# Reshaping a minibinder against a sensory rhodopsin transducer

The surface covered by the binder, on the sensory rhodopsin transducer from Bacillota, consisted of a largely nonpolar strand bordered by loops rich in polar and charged residues. The binder was a 93-residue minibinder.

Target sequence: MYTYSIPDAYWHSKSNGCFPSHESVCVLNAGRKPAHLSMTLYFEDREKLEGFNSVVEPERTAHIRMDRQKNNAGQTVPMDTPYAIVIKSDVPLKVQYTRMDTSQSEMAIMTAMVKAE

Starting binder: GITIDARTTRDVIRQLRRAIRELRRELGRDGEPTRVTITYEASQRRVARALKRVFPRAPSQAIEGQIMTFTFISPSPRRAIRRLRQIVRLAEQ

Predicted starting complex, target first:
Amino acid sequence: MYTYSIPDAYWHSKSNGCFPSHESVCVLNAGRKPAHLSMTLYFEDREKLEGFNSVVEPERTAHIRMDRQKNNAGQTVPMDTPYAIVIKSDVPLKVQYTRMDTSQSEMAIMTAMVKAE
Amino acid sequence: GITIDARTTRDVIRQLRRAIRELRRELGRDGEPTRVTITYEASQRRVARALKRVFPRAPSQAIEGQIMTFTFISPSPRRAIRRLRQIVRLAEQ
Repeated sequence: MYTYSIPDAYWHSKSNGCFPSHESVCVLNAGRKPAHLSMTLYFEDREKLEGFNSVVEPERTAHIRMDRQKNNAGQTVPMDTPYAIVIKSDVPLKVQYTRMDTSQSEMAIMTAMVKAE
Repeated sequence: GITIDARTTRDVIRQLRRAIRELRRELGRDGEPTRVTITYEASQRRVARALKRVFPRAPSQAIEGQIMTFTFISPSPRRAIRRLRQIVRLAEQ
């Protein structure tokens, strides 16, 4: 079991112009077996949300838009709420987190490679 | 685009000041978007804090040894200079 943590995630409801603010978790499975991922969302002042599951086939990539995710209970990522993402996978992955913030006059993009724990 | 890449707060500030000087030379060509990329180590808390103060949704969390890349696109060199000066001022606090 491999664990990847993104401690500072945020989906802004505000956007200036035609590019909505959003976040992506980009995953590369360069191995020979399917990757079974689960994401859990942690918050400052509310209960965690679990059950955001996906499969990434061998030798494939996935671009997981956090603003498009629903868990097994139909719950979504809340906007304008600080949260953290913990990803668990049964095989090793390359993980990148990207946040695009268009809520100010400048467009701001942040990327981070996320190491396994 | 302008790239800042340093492993200490002092060197980040030095590169930011150089970028300001370079952009000042371009002020006669105002109107072109300016891309600035800052690569820093997440443990540089003064840099991370300064970025969050100027761009409230910039990351502020650190995993030891993690490299962060933050990019902003300002509508003009003059605007980019304003943002870079804010970052320098806050990172020196």

Every structure here was modeled, and every verdict on binding was a prediction drawn from the modeled interface, not a measurement.

At the start, the binder's third strand ran alongside the target's strand, with binder T69, T71 and I73 forming backbone hydrogen bonds to target T111, I109 and M107. Binder M68, F70 and F72 covered target A112, M110 and A108, while R79 and R83 of the binder's third helix formed salt bridges with target E106. Each round applied its swaps to the current lead, the best design up to that point.

## 1. G65->D

The G65->D variant showed essentially unchanged predicted binding. This binder loop position only grazed target K115, whether as glycine or aspartate, so the added negative charge produced no salt bridge. Binder M68 gained packing against target M110, but the starting design remained the current lead.

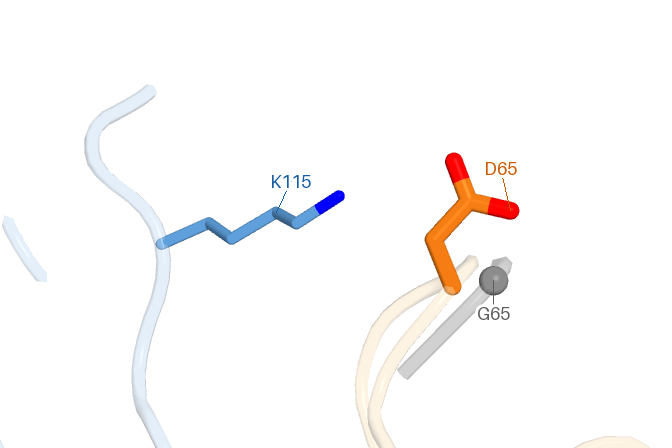
G65->D near target K115, with the old residue in gray, the new one in orange and the target in blue. Each close-up shows one of several predicted models, with close polar atoms joined by dashes; the description keeps to bonds found in a majority of the models.

## 2. I67->W/T71->V

The predicted outcome of I67->W/T71->V was a loss of binding. On the binder's third strand, I67 had brushed target A112 and T71 had paired with target I109. The variant could not be placed reliably on the target, which left the role of each swap unclear, and neither was kept.

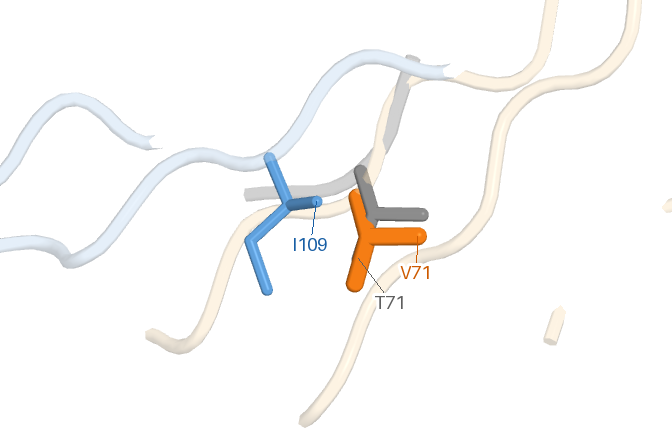
T71->V beside target I109.

## 3. V54->L/F70->V

The binder was modified through V54->L/F70->V, and its predicted affinity fell. V54, in the second helix, had made a backbone hydrogen bond to target Q104, and F70 had covered target A108 and M110. Valine may have left that nonpolar patch underfilled, but there was no trustworthy pose, and the leucine could also have contributed. The pair was dropped.

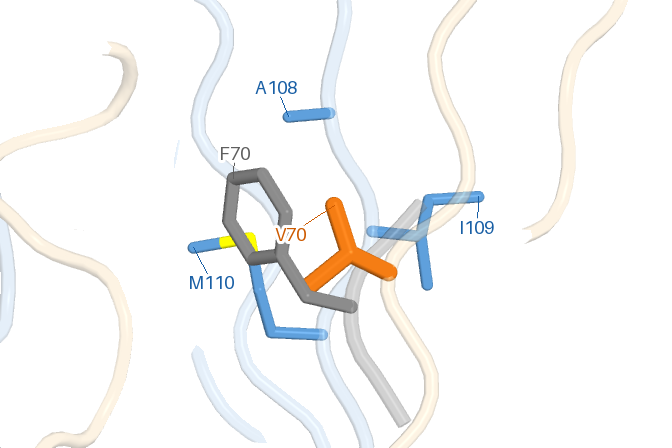
F70->V with target A108, I109 and M110.

## 4. R79->Y

Introducing R79->Y brought a decline in predicted binding. The arginine had offered a hydrogen bond to target S105 as well as its salt bridge to target E106. Tyrosine, neutral and more rigid, perhaps suited this polar site poorly, although its placement was uncertain. The current lead stood.

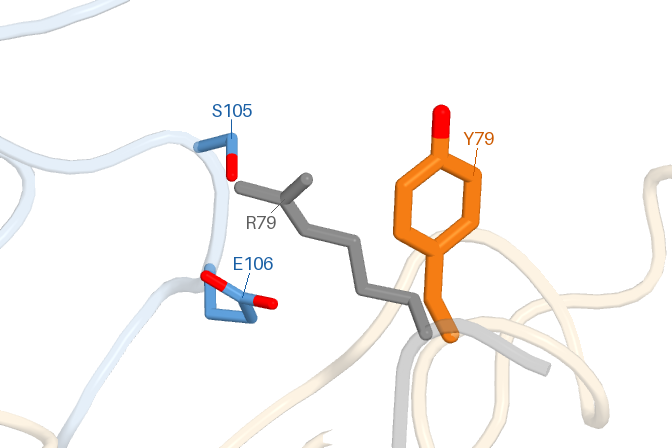
R79->Y near target S105 and E106.

## 5. Q61->I/T71->A

The Q61->I/T71->A variant showed about the same predicted binding. Binder loop residue Q61 had rested against target D8, and T71 had held target I109 through backbone atoms, which alanine also has. That might explain the tolerance, though the modeled complex was too uncertain to confirm it. Neither swap was carried forward.

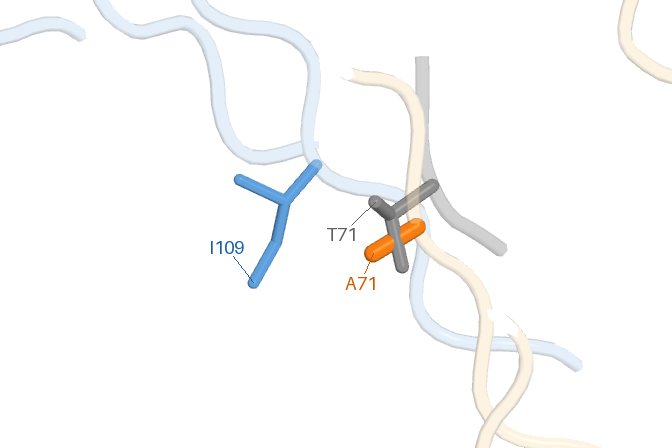
T71->A beside target I109.

## 6. I73->M/R79->Y

The computed outcome of I73->M/R79->Y was a loss of binding. Binder I73 had both paired with and packed against target M107, and R79 had engaged target S105 and E106. No dependable pose emerged, and the pair was discarded. Since R79->Y had been unfavorable alone, the methionine could not be singled out for blame.

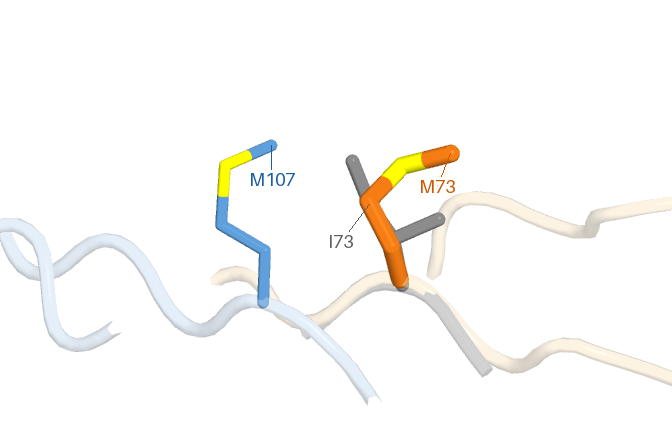
I73->M next to target M107.

## 7. I63->M/R79->N

With I63->M/R79->N, the binder's predicted affinity rose sharply. Loop residue I63 had packed against target P7, whereas methionine only skimmed target P7 and E117. Binder N79 replaced the arginine's contacts with a hydrogen bond to target E106. Elsewhere, binder Y40 and M68 gained packing on target M110, while binder S60 and S74 lost their hydrogen bonds to target D8 and E106, respectively.

A compact polar residue at 79 may have let the binder settle better over the nonpolar strand, but neither swap was tested alone. This variant became the current lead.

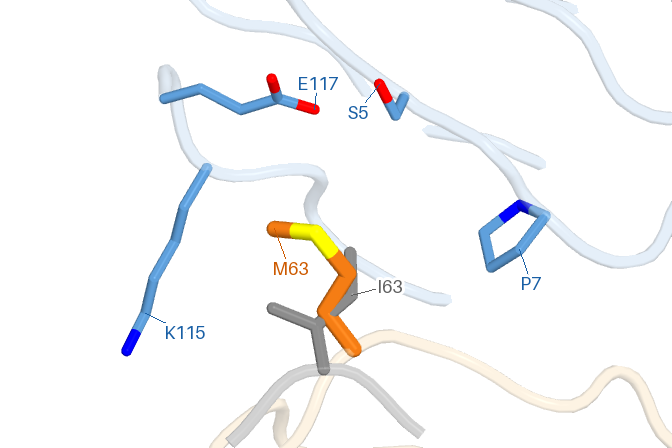
I63->M among target S5, P7, K115 and E117.

## 8. R57->W/G65->Y

Introducing R57->W/G65->Y gave a steep decline in predicted binding. Binder loop residue R57 had lain against target Y10 and H12. Tryptophan kept the backbone hydrogen bond to target R99 but packed on target R99, D101 and A108 instead, while binder Y65 scarcely reached target K115. Binder Y40, F55 and Q61 all lost packing contacts, suggesting that the added bulk disturbed the surrounding fit. Both swaps were rejected.

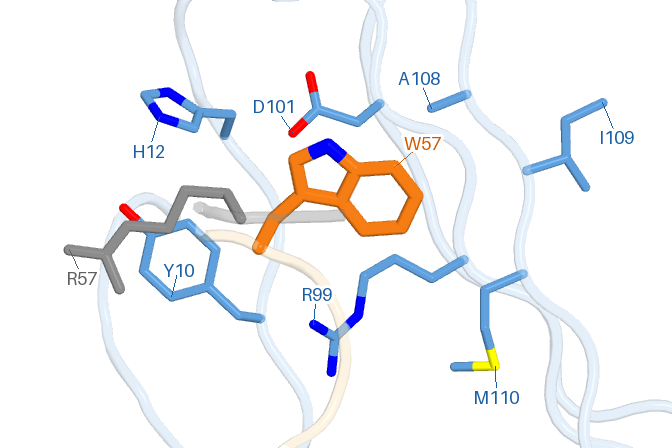
R57->W with target residues including Y10, H12, R99, D101 and A108.

## 9. I67->Q

The I67->Q variant showed far poorer predicted binding and was set aside. The isoleucine had made only glancing contact with target T111, A112 and M113, too little to explain the loss, and the variant had no reliable pose. Isoleucine favors strands, so it may have supported the binder's own structure.

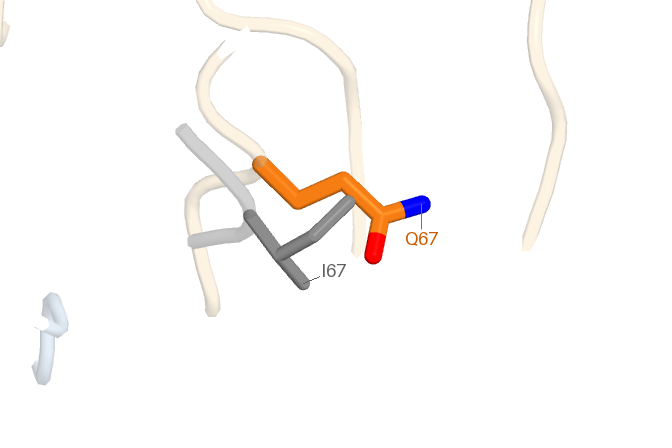
I67->Q, with no target residue near enough to be drawn.

## 10. Q66->Y

The predicted outcome of Q66->Y was a gain in binding. At this binder loop position, glutamine had hydrogen-bonded to the backbone of target M113. Tyrosine bonded to the backbone of target S5 instead and packed against target P7 and V114, so a ring with a polar tip plausibly suited the site.

Binder S60 regained its hydrogen bonds to target D8, which binder M63 now also contacted, while binder Y40 and Q61 lost packing. The swap joined the current lead.

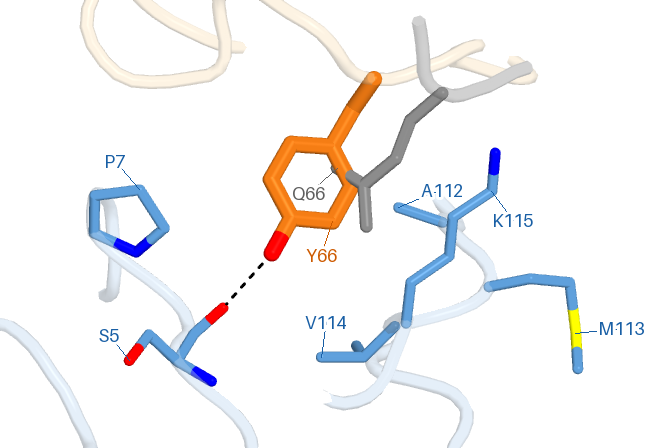
Q66->Y with target residues including S5, P7, M113 and V114.

## 11. M68->A

The binder was altered through M68->A, and its predicted affinity fell steeply. This strand methionine had lain on target A112. Alanine was probably too short to reach such a small partner, though the variant's placement was too doubtful to show a gap. Methionine stayed.

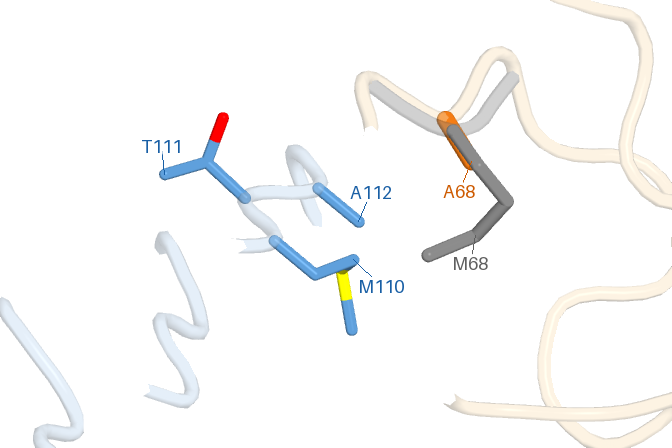
M68->A with target M110, T111 and A112.

## 12. F55->Y/A62->L

Introducing F55->Y/A62->L produced a large decline in predicted binding. Both were binder loop positions. Tyrosine kept the phenylalanine's packing on target E106 and added target Q104. Alanine had packed on target P7, but leucine merely brushed target P7 and D8. Leucine may have been too large there, or the new hydroxyl poorly accommodated, but the contacts did not settle which. Neither swap was retained.

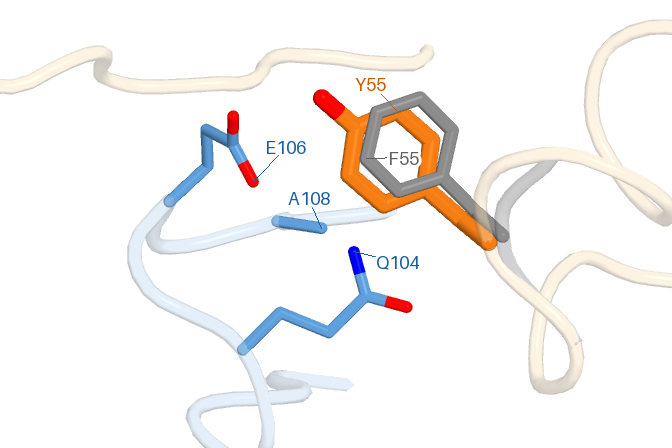
F55->Y near target Q104, E106 and A108.

## 13. R57->Q/S74->V

The R57->Q/S74->V variant showed much poorer predicted binding. Binder residue 57 gave up target Y10, H12 and R99, kept target D101, and gained packing on target Q104 and A108 plus a hydrogen bond to the target's E106 backbone. On the binder's third strand, valine pressed against target E106, which serine had hardly touched.

Binder F72, N79 and R82 lost their respective packing, hydrogen bond and salt bridge with that glutamate. A nonpolar neighbor may have displaced its partners, though the swaps were not separated. The current lead was unchanged.

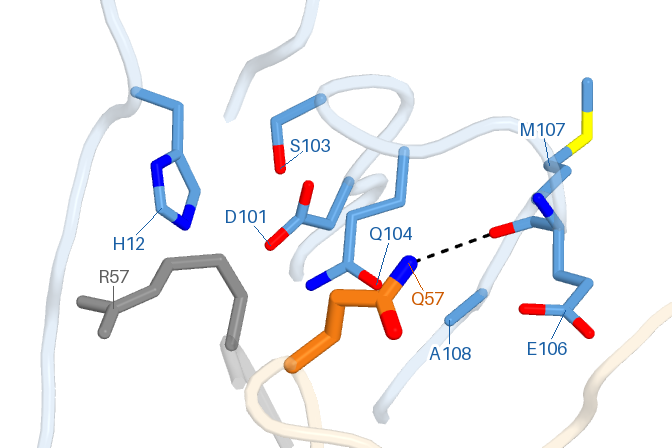
R57->Q with target residues including H12, D101, Q104, E106 and A108.

## 14. I67->F

The computed outcome of I67->F was a large loss of binding. Binder I67 had only grazed target T111 and A112, and the variant could not be positioned with confidence. Polar glutamine and nonpolar phenylalanine had now both fared badly, hinting that isoleucine's branched shape mattered to the strand. It was kept.

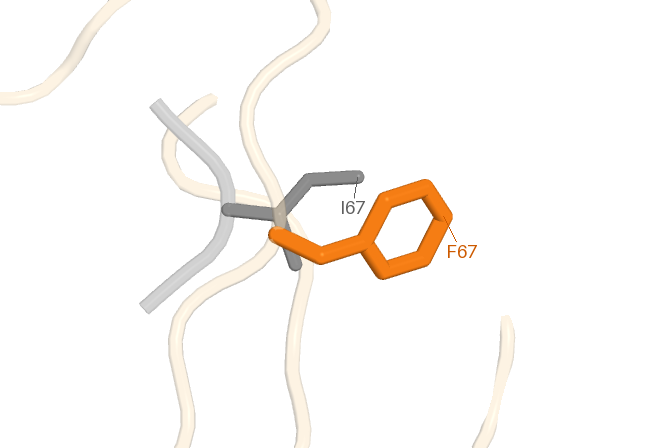
I67->F, with no target residue close enough to appear.

## 15. P59->A

With P59->A, the binder's predicted affinity rose. The loop proline had packed on target M110, whereas alanine made a backbone hydrogen bond to target R99. Removing proline frees a backbone NH and loosens the chain, which may have let the loop refit.

Binder A58 gained packing on target A108, although binder R57 lost its contacts with target Y10 and R99, and binder S60 its backbone bond to target D8. Binder K52 and R57 also came near the like charges of target R99 and K14, respectively. The variant nevertheless became the current lead.

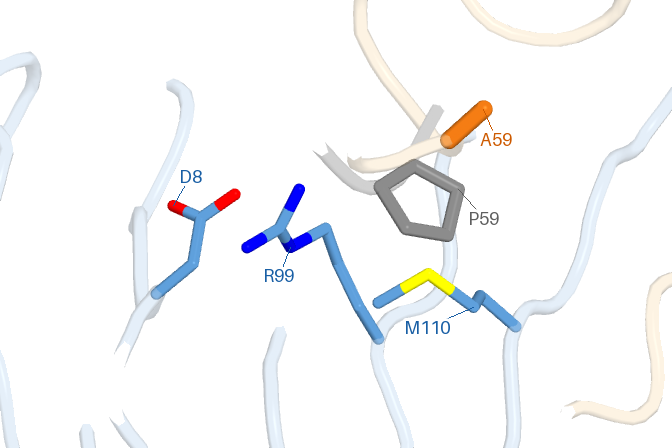
P59->A among target D8, R99 and M110.

## 16. Y66->D

Introducing Y66->D led to a decline in predicted binding. Tyrosine had bonded to the backbone of target S5 and covered target P7, M113 and V114, whereas aspartate offered only a hydrogen bond to the backbone of target K115. Among other shifts, binder K52 gained a salt bridge with target D8, apparently too little to offset the lost packing. Tyrosine stayed.

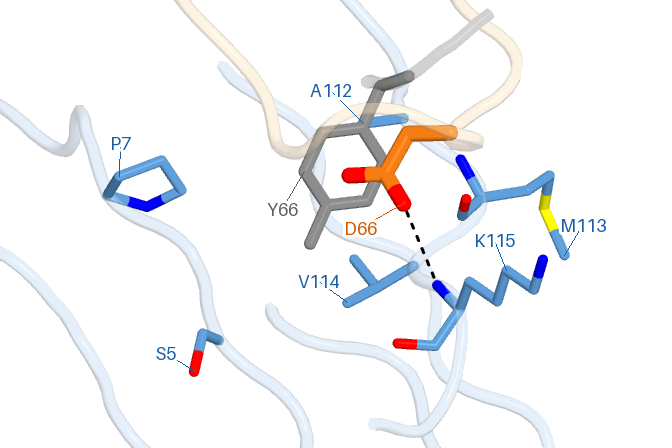
Y66->D with target residues including S5, P7, M113, V114 and K115.

## What the predictions favored

The best design came from round 15. It carried P59->A/I63->M/Q66->Y/R79->N and was predicted to bind far better than the start.

Final binder: GITIDARTTRDVIRQLRRAIRELRRELGRDGEPTRVTITYEASQRRVARALKRVFPRAASQAMEGYIMTFTFISPSPRNAIRRLRQIVRLAEQ

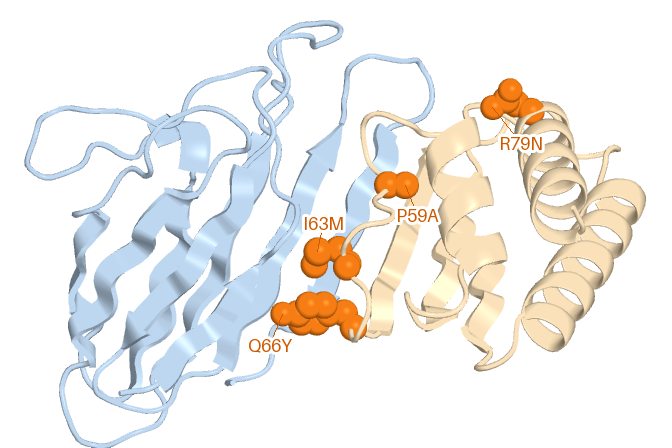
The final complex, with the target in pale blue, the binder in pale orange and the side chains that differ from the start as orange spheres.

The predictions favored a binder strand paired through the backbone at 69, 71 and 73, with large nonpolar side chains at 68, 70 and 72 over target A112, M110 and A108. Around target E106, they favored polar and positive partners, namely binder N79, R82 and R83. In the binder's loop they preferred arginine at 57, alanine over proline at 59, and a tyrosine at 66 that could both pack and hydrogen-bond. Binder M63 and N79 were supported only as a pair.

The clearest things to avoid in the binder were shortening M68, replacing I67 despite its slight contact, and placing aspartate at 66 or tyrosine at 79. More tentatively, because the swaps came in pairs, the predictions also disfavored shrinking F70, adding bulk at 55, 57 or 62, and putting a nonpolar residue at 74 beside target E106.